Side chains at the interface of a minibinder and a thioesterase

The surface covered by this binder ran along an exposed strand edge, across the neighbouring face of the sheet and out to loops bearing arginines. It belonged to a thioesterase from Streptomyces albireticuli, and the binder was a miniprotein of 94 residues. Every structure and change in binding described here was computed, not measured.

The target sequence was: MPRFICAMPLRWSDMDSNGHVNSGAYSTYVEETRIRMFSDLIPSDPQERLTKNFFVFEQTIQFRRPLVYREKPVTVEAWTEDVGAARFVACCEIRDADTVYASSRTLMAGFDSIANRVRRFQESEREVIASFME

The starting binder was: GKVSIEVFEKGGKKEELIEFDEDVALRVFAKFVTEEELEKVKKNPEEEMLEKVFKKVLKKYKKKFGDEDDDDEDYDFVLEVAFRNYIIIYLASQ

In each round, a script made substitutions in the incumbent, the best binder so far.

Round one changed lysine 14 to proline, aspartate 67 to leucine, aspartate 74 to glutamate and phenylalanine 77 to tyrosine. Relative to the start, predicted binding improved. Glu74 preserved a salt bridge to the target's Arg87, while Leu67 gave up one to its Arg117. The hydrogen bond to target Ser23 passed from position 14 to the binder's Glu6. These exchanges did not clearly explain the gain, and all four substitutions were carried forward.

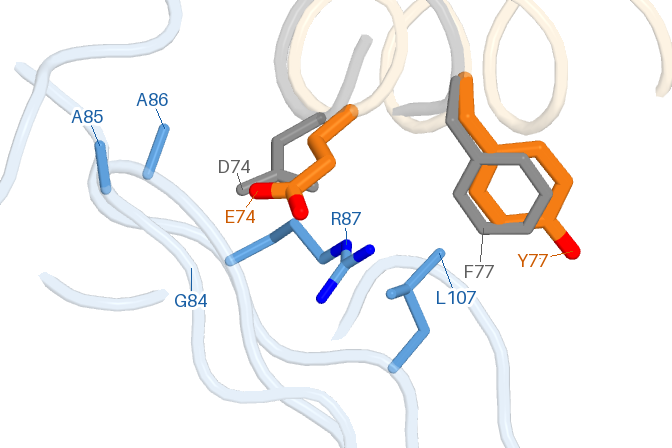
Aspartate 74 to glutamate and phenylalanine 77 to tyrosine near target Arg87 and Leu107, with old side chains gray, new ones orange and target residues blue. Here and below, any dashes link polar atoms that lie close in one sampled model; the text follows the consensus of the predictions, so the two can differ.

Round two changed glutamate 16 to aspartate, leucine 17 to asparagine, phenylalanine 20 to leucine and tyrosine 75 to glutamate. The prediction marked the set as strongly affinity-reducing, and it was discarded. On the binder's second strand, Asn17 kept the backbone pairing with target Ile61 but no longer packed against it. Glu75 lost a hydrogen bond to the backbone of target Val118. Either loss may have contributed.

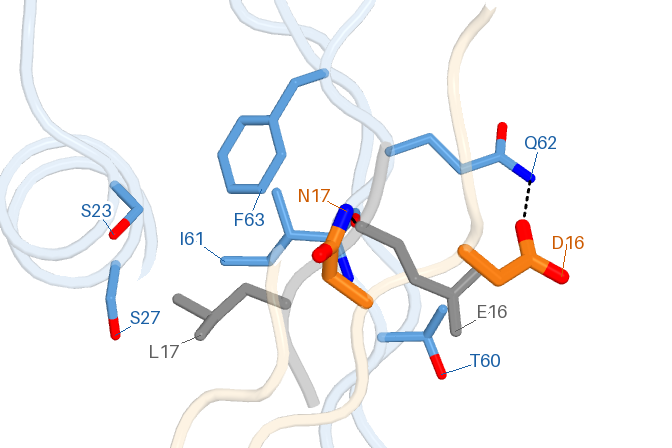
Leucine 17 to asparagine and glutamate 16 to aspartate beside target Ile61, Gln62 and Phe63.

Round three changed leucine 17 to tyrosine and glutamate 74 to aspartate. Binding afterwards was predicted to be weaker, so the incumbent stayed. Tyr17 retained leucine's partners, and Asp74 added hydrogen bonds to the target backbone at Ala85 and Ala86, although the binder's Tyr75 lost its bond to target Val118. Perhaps the ring fitted less comfortably than leucine, but the contacts left the cause unclear.

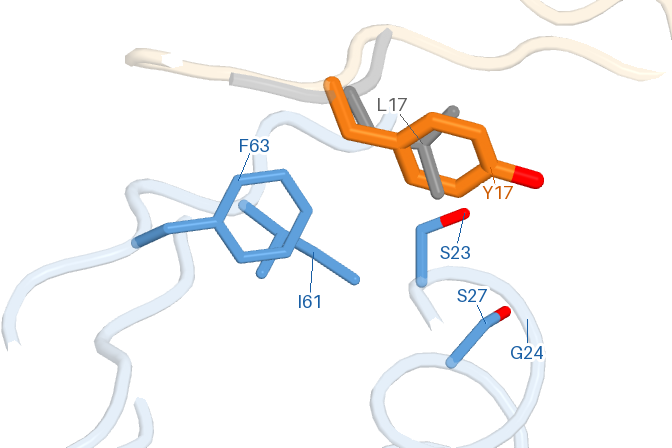
Leucine 17 to tyrosine among target Ser23, Ile61 and Phe63.

Round four changed glutamate 6 to glutamine, in the first strand, and predicted binding remained about level with the incumbent's. The hydrogen bond to target Ser23 faded to a glancing contact, suggesting that neither this bond nor the charge mattered much. Glutamate was retained.

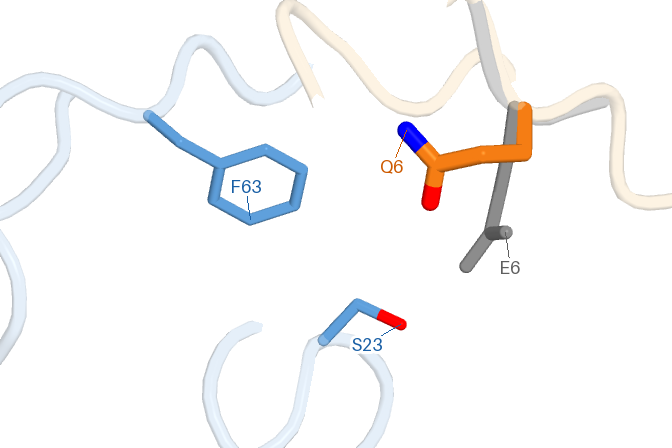
Glutamate 6 to glutamine near target Ser23 and Phe63.

Round five changed isoleucine 18 to threonine, aspartate 72 to asparagine, valine 81 to leucine and alanine 82 to arginine. The combination was computed to reduce affinity sharply and was dropped. The variant could not be placed reliably, leaving its contacts unknown. The binder's Ala82 had rested against target Phe57, where a long, charged arginine might have been hard to accommodate.

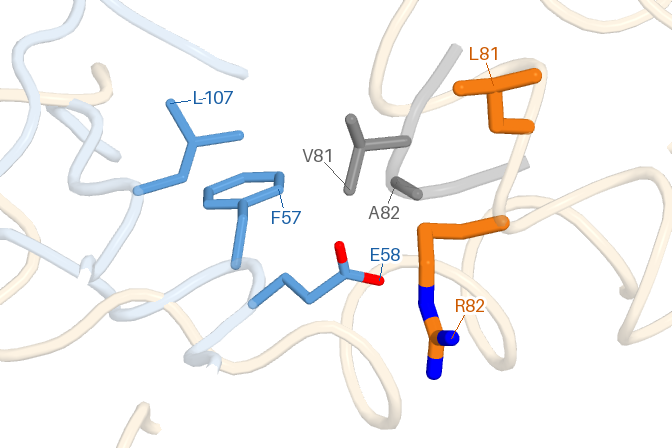
Valine 81 to leucine and alanine 82 to arginine, overlaid on the earlier pose by target Phe57, Glu58 and Leu107.

Round six changed valine 24 to leucine, arginine 27 to isoleucine, tyrosine 61 to leucine and phenylalanine 65 to aspartate. Modelled binding came out weaker, and the set was rejected. Leu24 newly reached target Phe111, but Ile27 lost the hydrogen bond to target Asn116. In the third helix, replacing both aromatic rings removed most of their packing against target Arg117, along with a hydrogen bond to target Val118. A looser hold on that region plausibly outweighed any gain.

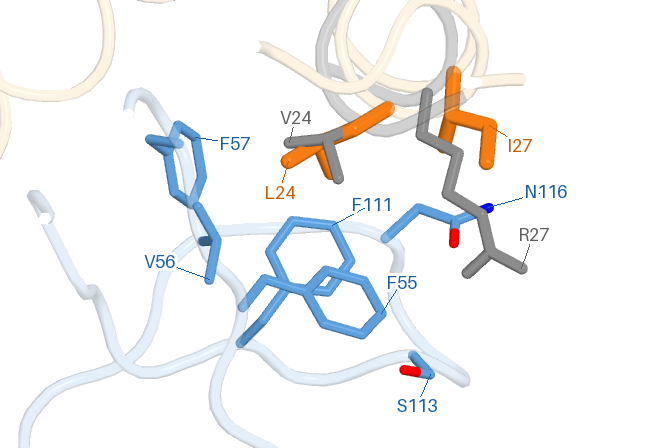
Valine 24 to leucine and arginine 27 to isoleucine near target Phe55, Phe57, Phe111 and Asn116.

Round seven changed valine 24 to leucine and phenylalanine 65 to histidine. Against the incumbent, predicted binding improved. From the first helix, Leu24 kept the target's Phe55 and Phe57 and added its Phe111, while His65 still offered a flat ring to target Arg117. Fuller coverage of the aromatic patch was a likely reason, though neither substitution was tested alone. Both entered the incumbent.

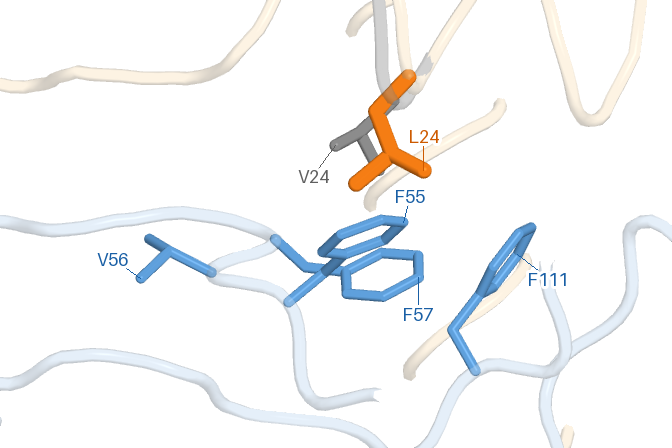
Valine 24 to leucine beside target Phe55, Phe57 and Phe111.

Round eight changed glutamate 6 to aspartate, leucine 17 to isoleucine, glutamate 19 to aspartate and valine 81 to glutamate. These were predicted to be severely affinity-reducing and were set aside. No dependable arrangement of the complex emerged. The binder's Val81 had lain against target Glu58 and Leu107, so a carboxylate there might have met both a like charge and a greasy surface. Shortening Glu19 could also have broken its hydrogen bonds to target Ser27 and Gln59.

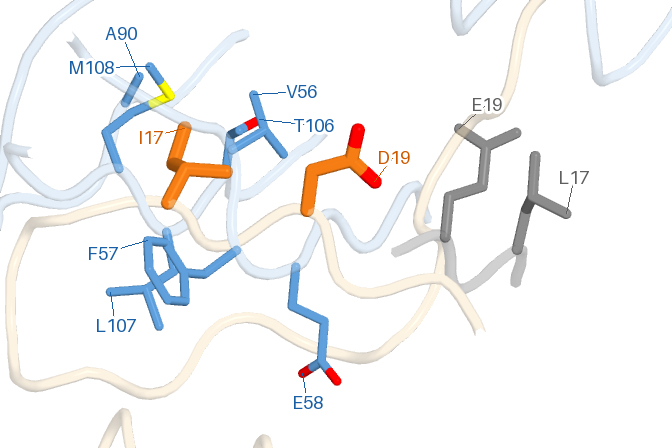
Leucine 17 to isoleucine and glutamate 19 to aspartate, overlaid on the earlier pose, with target Phe57, Glu58 and Leu107.

Round nine changed isoleucine 18 to glutamine, after which computed binding was much weaker. Isoleucine had packed against target Glu58, whereas glutamine only grazed the target's Gln59 and Thr60. Isoleucine's branched shape suits a strand, so the substitution may have cost both packing and support for the paired backbone. Ile18 stayed.

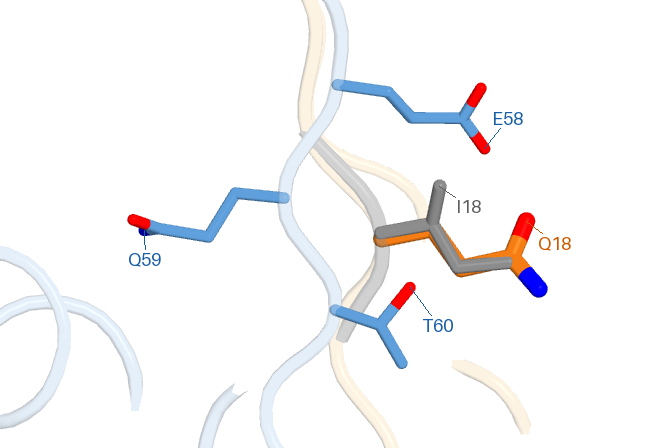
Isoleucine 18 to glutamine alongside target Glu58, Gln59 and Thr60.

Round ten changed glutamate 15 to aspartate and arginine 27 to lysine. Predicted binding deteriorated relative to the incumbent, and neither was kept. Asp15 preserved the backbone pairing with target Phe63. Lys27 bonded to target Asn116 through its backbone, where arginine had used its side chain, hinting that matching the charge did not replace arginine's hydrogen-bonding geometry.

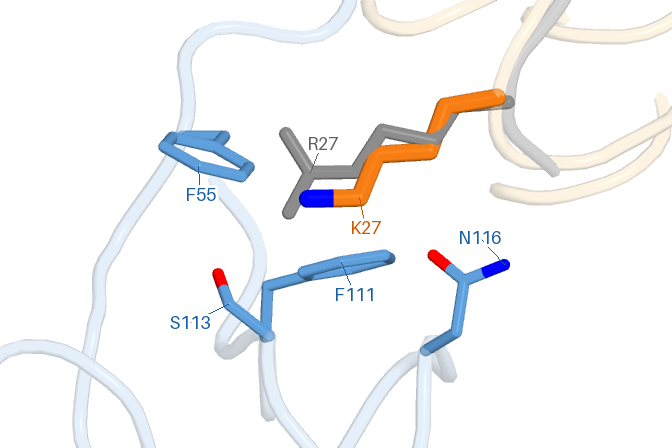
Arginine 27 to lysine near target Ser113 and Asn116.

Round eleven changed valine 7 to isoleucine, which the prediction classed as roughly affinity-neutral. Neither side chain made lasting contact with the target from this first-strand position, so the extra carbon presumably had nothing to add at the interface. The incumbent stood.

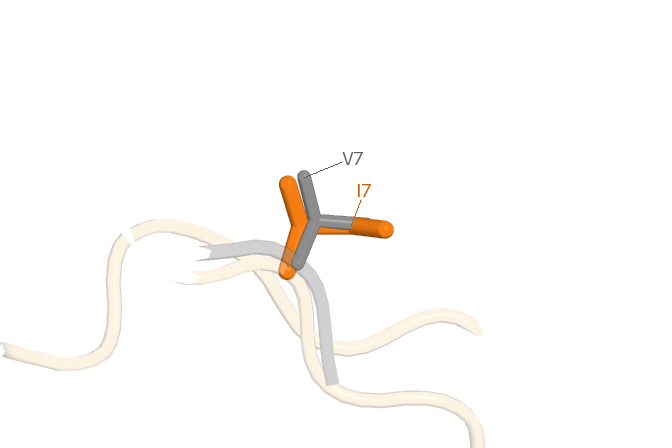
Valine 7 to isoleucine, with no target residue near enough to draw.

Round twelve changed leucine 24 to glycine, and expected binding was far weaker. Leucine had touched the target's Phe55, Phe57 and Phe111, while glycine scarcely reached Phe55. New contacts elsewhere evidently did not compensate. Removing the side chain probably uncovered the hydrophobic patch and may also have loosened the helix. Leucine was retained.

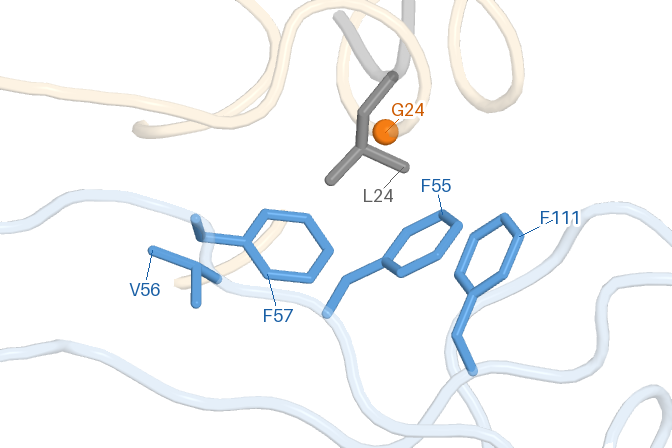
Leucine 24 to glycine facing target Phe55, Phe57 and Phe111.

Round thirteen changed valine 78 to phenylalanine. Compared with the incumbent, predicted binding deteriorated greatly. Valine, on the fourth helix, had nestled among the target's Phe57, Arg87 and Ala109. The variant had no trustworthy placement, but a reasonable inference was that the ring was too bulky for this space. Valine remained.

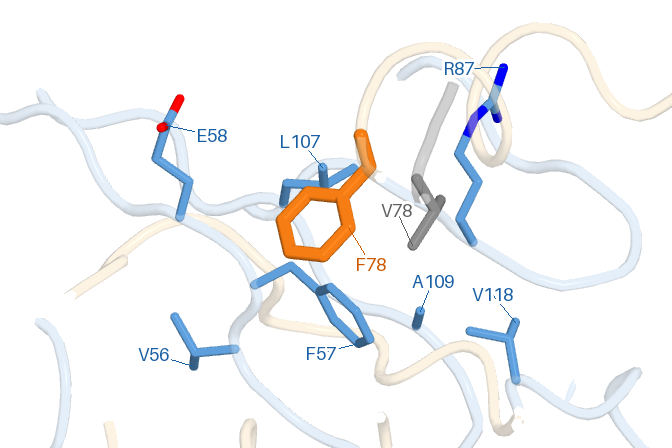
Valine 78 to phenylalanine, overlaid on the earlier pose among target Phe57, Arg87 and Ala109.

Round fourteen changed glutamate 15 to asparagine and was computed to be about neutral for affinity. This loop residue held target Phe63 backbone to backbone both before and after, which probably explained why its charge was dispensable. The substitution was not adopted.

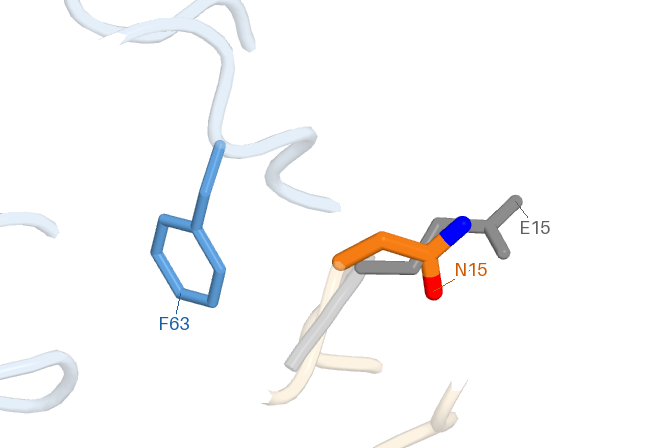
Glutamate 15 to asparagine beside target Phe63.

Round fifteen changed phenylalanine 8 to proline, glutamate 15 to glycine, glutamate 16 to valine and glutamate 74 to aspartate. Binding afterwards was predicted to be stronger, and all four were carried forward. Asp74 kept the salt bridge to target Arg87 and added hydrogen bonds to the backbone of target Ala85 and Ala86. Gly15 still paired with target Phe63, Val16 only brushed the target strand, and position 8 remained without a steady partner. The shorter acid may have helped, but it had also appeared in the losing pair of round three and could not take sole credit.

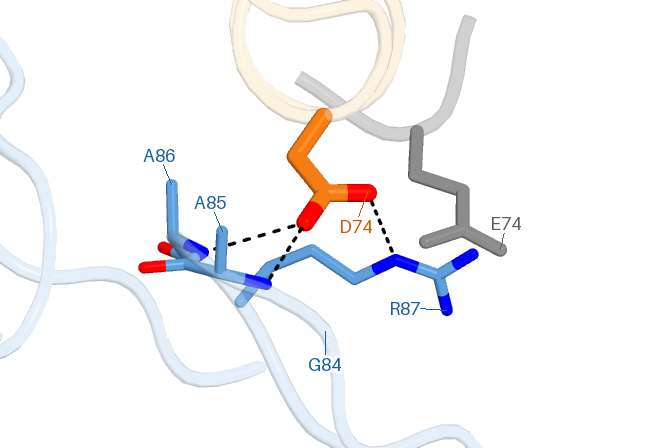
Glutamate 74 to aspartate by target Ala85, Ala86 and Arg87.

Round sixteen changed glutamate 6 to aspartate, leucine 17 to alanine, isoleucine 18 to tryptophan and phenylalanine 20 to methionine. Modelled binding fell far below that of the incumbent, which stayed. Ala17 maintained the backbone pairing but lost packing against target Ser23 and Ile61. Trp18 gained a hydrogen bond to target Glu58 and contact with target Thr60, while positions 6 and 20 remained marginal. Extra bulk at 18 apparently could not replace the fit of the original strand.

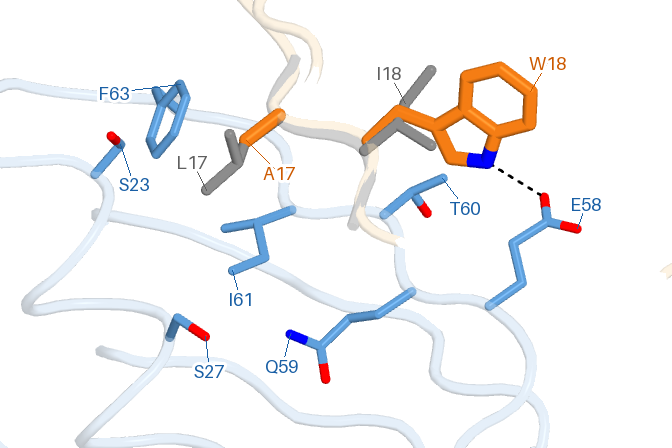
Leucine 17 to alanine and isoleucine 18 to tryptophan along target Glu58, Thr60, Ile61 and Phe63.

Round seventeen changed phenylalanine 29 to methionine. It was predicted to be affinity-enhancing and joined the incumbent. Neither residue steadily touched the target from this first-helix position, so the effect was presumably indirect, perhaps through repacking within the binder. The binder's Val28 and Val81 gained contact with target Phe57, while other contacts lapsed, including that of its Leu24 with target Phe111.

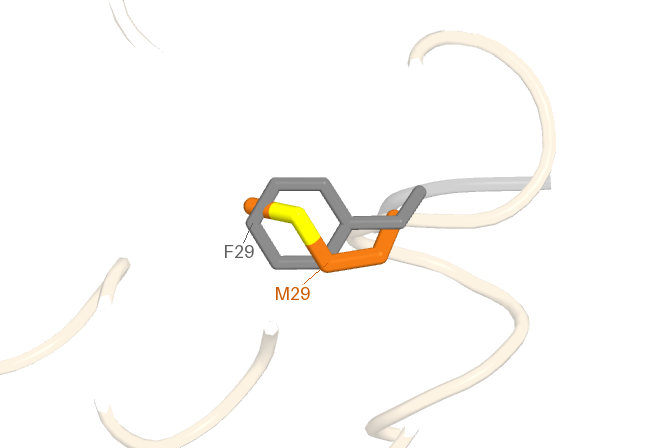
Phenylalanine 29 to methionine, with no target residue close enough to show.

Round eighteen changed glutamate 19 to methionine, leaving predicted binding weaker. Methionine kept the backbone pairing with target Gln59 and lay against the target's Ser27, Gln59 and Ile61, but lost the hydrogen bond to Ser27. The site seemed to prefer a polar acceptor over added hydrophobic contact, and glutamate stayed.

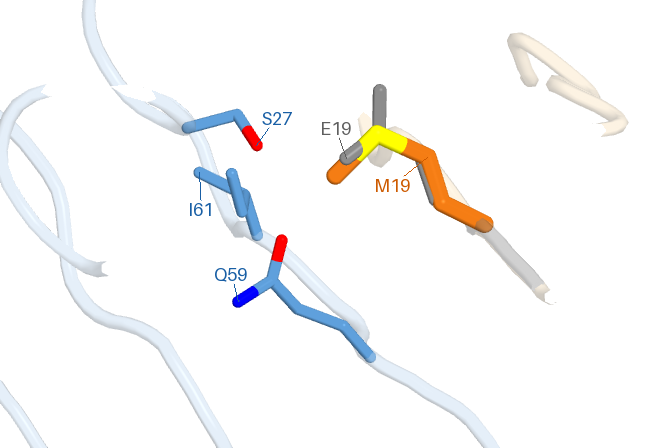
Glutamate 19 to methionine near target Ser27, Gln59 and Ile61.

Round nineteen changed glycine 15 to proline, phenylalanine 20 to proline, aspartate 70 to asparagine and tyrosine 75 to lysine. Relative to the incumbent, computed binding deteriorated steeply, and none was kept. The complex was too uncertain to read contacts from. Proline lacks a backbone amide hydrogen and could have disrupted the strand pairing. Asn70 removed the charge that had paired with target Arg120, and Lys75 may have been repelled by the same arginine-rich region.

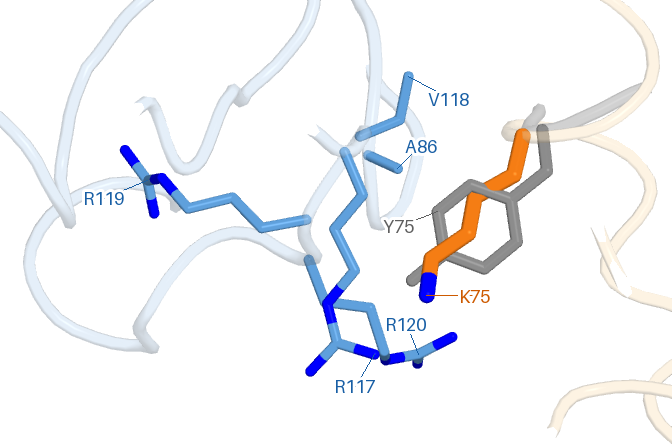
Tyrosine 75 to lysine with target Arg117, Val118, Arg119 and Arg120.

The best design overall was therefore the incumbent from round seventeen, predicted to bind far better than the start. It carried Pro8, Pro14, Gly15, Val16, Leu24, Met29, His65, Leu67 and Tyr77, with position 74 back at its original aspartate.

Its sequence was: GKVSIEVPEKGGKPGVLIEFDEDLALRVMAKFVTEEELEKVKKNPEEEMLEKVFKKVLKKYKKKHGLEDDDDEDYDYVLEVAFRNYIIIYLASQ

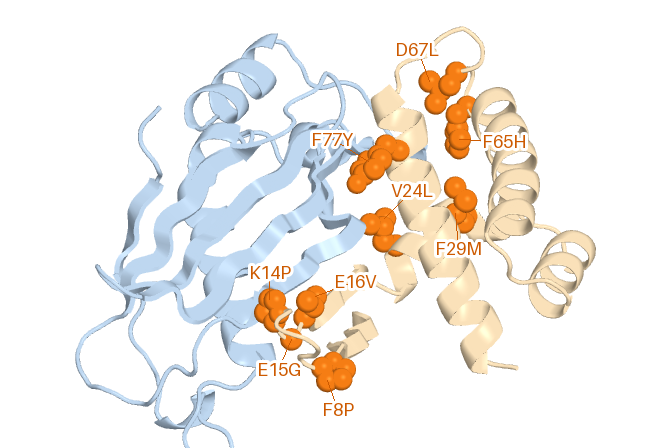
The whole final complex, with the target pale blue, the binder pale orange and side chains that differ from the start as orange spheres.

Taken together, the predictions favored a binder that extended the target's sheet, pairing its backbone at positions 15, 17 and 19 with target Phe63, Ile61 and Gln59. Position 15 accepted glutamate, asparagine or glycine. The strand fared best with leucine at 17, a branched hydrophobic isoleucine at 18 and a hydrogen-bonding glutamate at 19, although 17 was never varied alone.

Around target Phe57, they favored aliphatic side chains sized to the space: leucine at binder position 24 and valine at 78, supported by Val28, Val81 and Ala82, with methionine at 29 away from the interface. At the rim, the favored designs set acids at 70, 72 and 74 against target Arg120 and Arg87, rings at 61, 65 and 75 against target Arg117 and Val118, and arginine at 27 beside target Asn116. Those rim preferences rested on grouped substitutions and were less certain.

The clearest things to avoid, by these predictions, were glutamine at 18, methionine at 19, glycine at 24 and a bulky ring at 78. More tentatively, they argued against prolines in the pairing segment, charges at 81 or 82, and a positive side chain facing the target's arginines.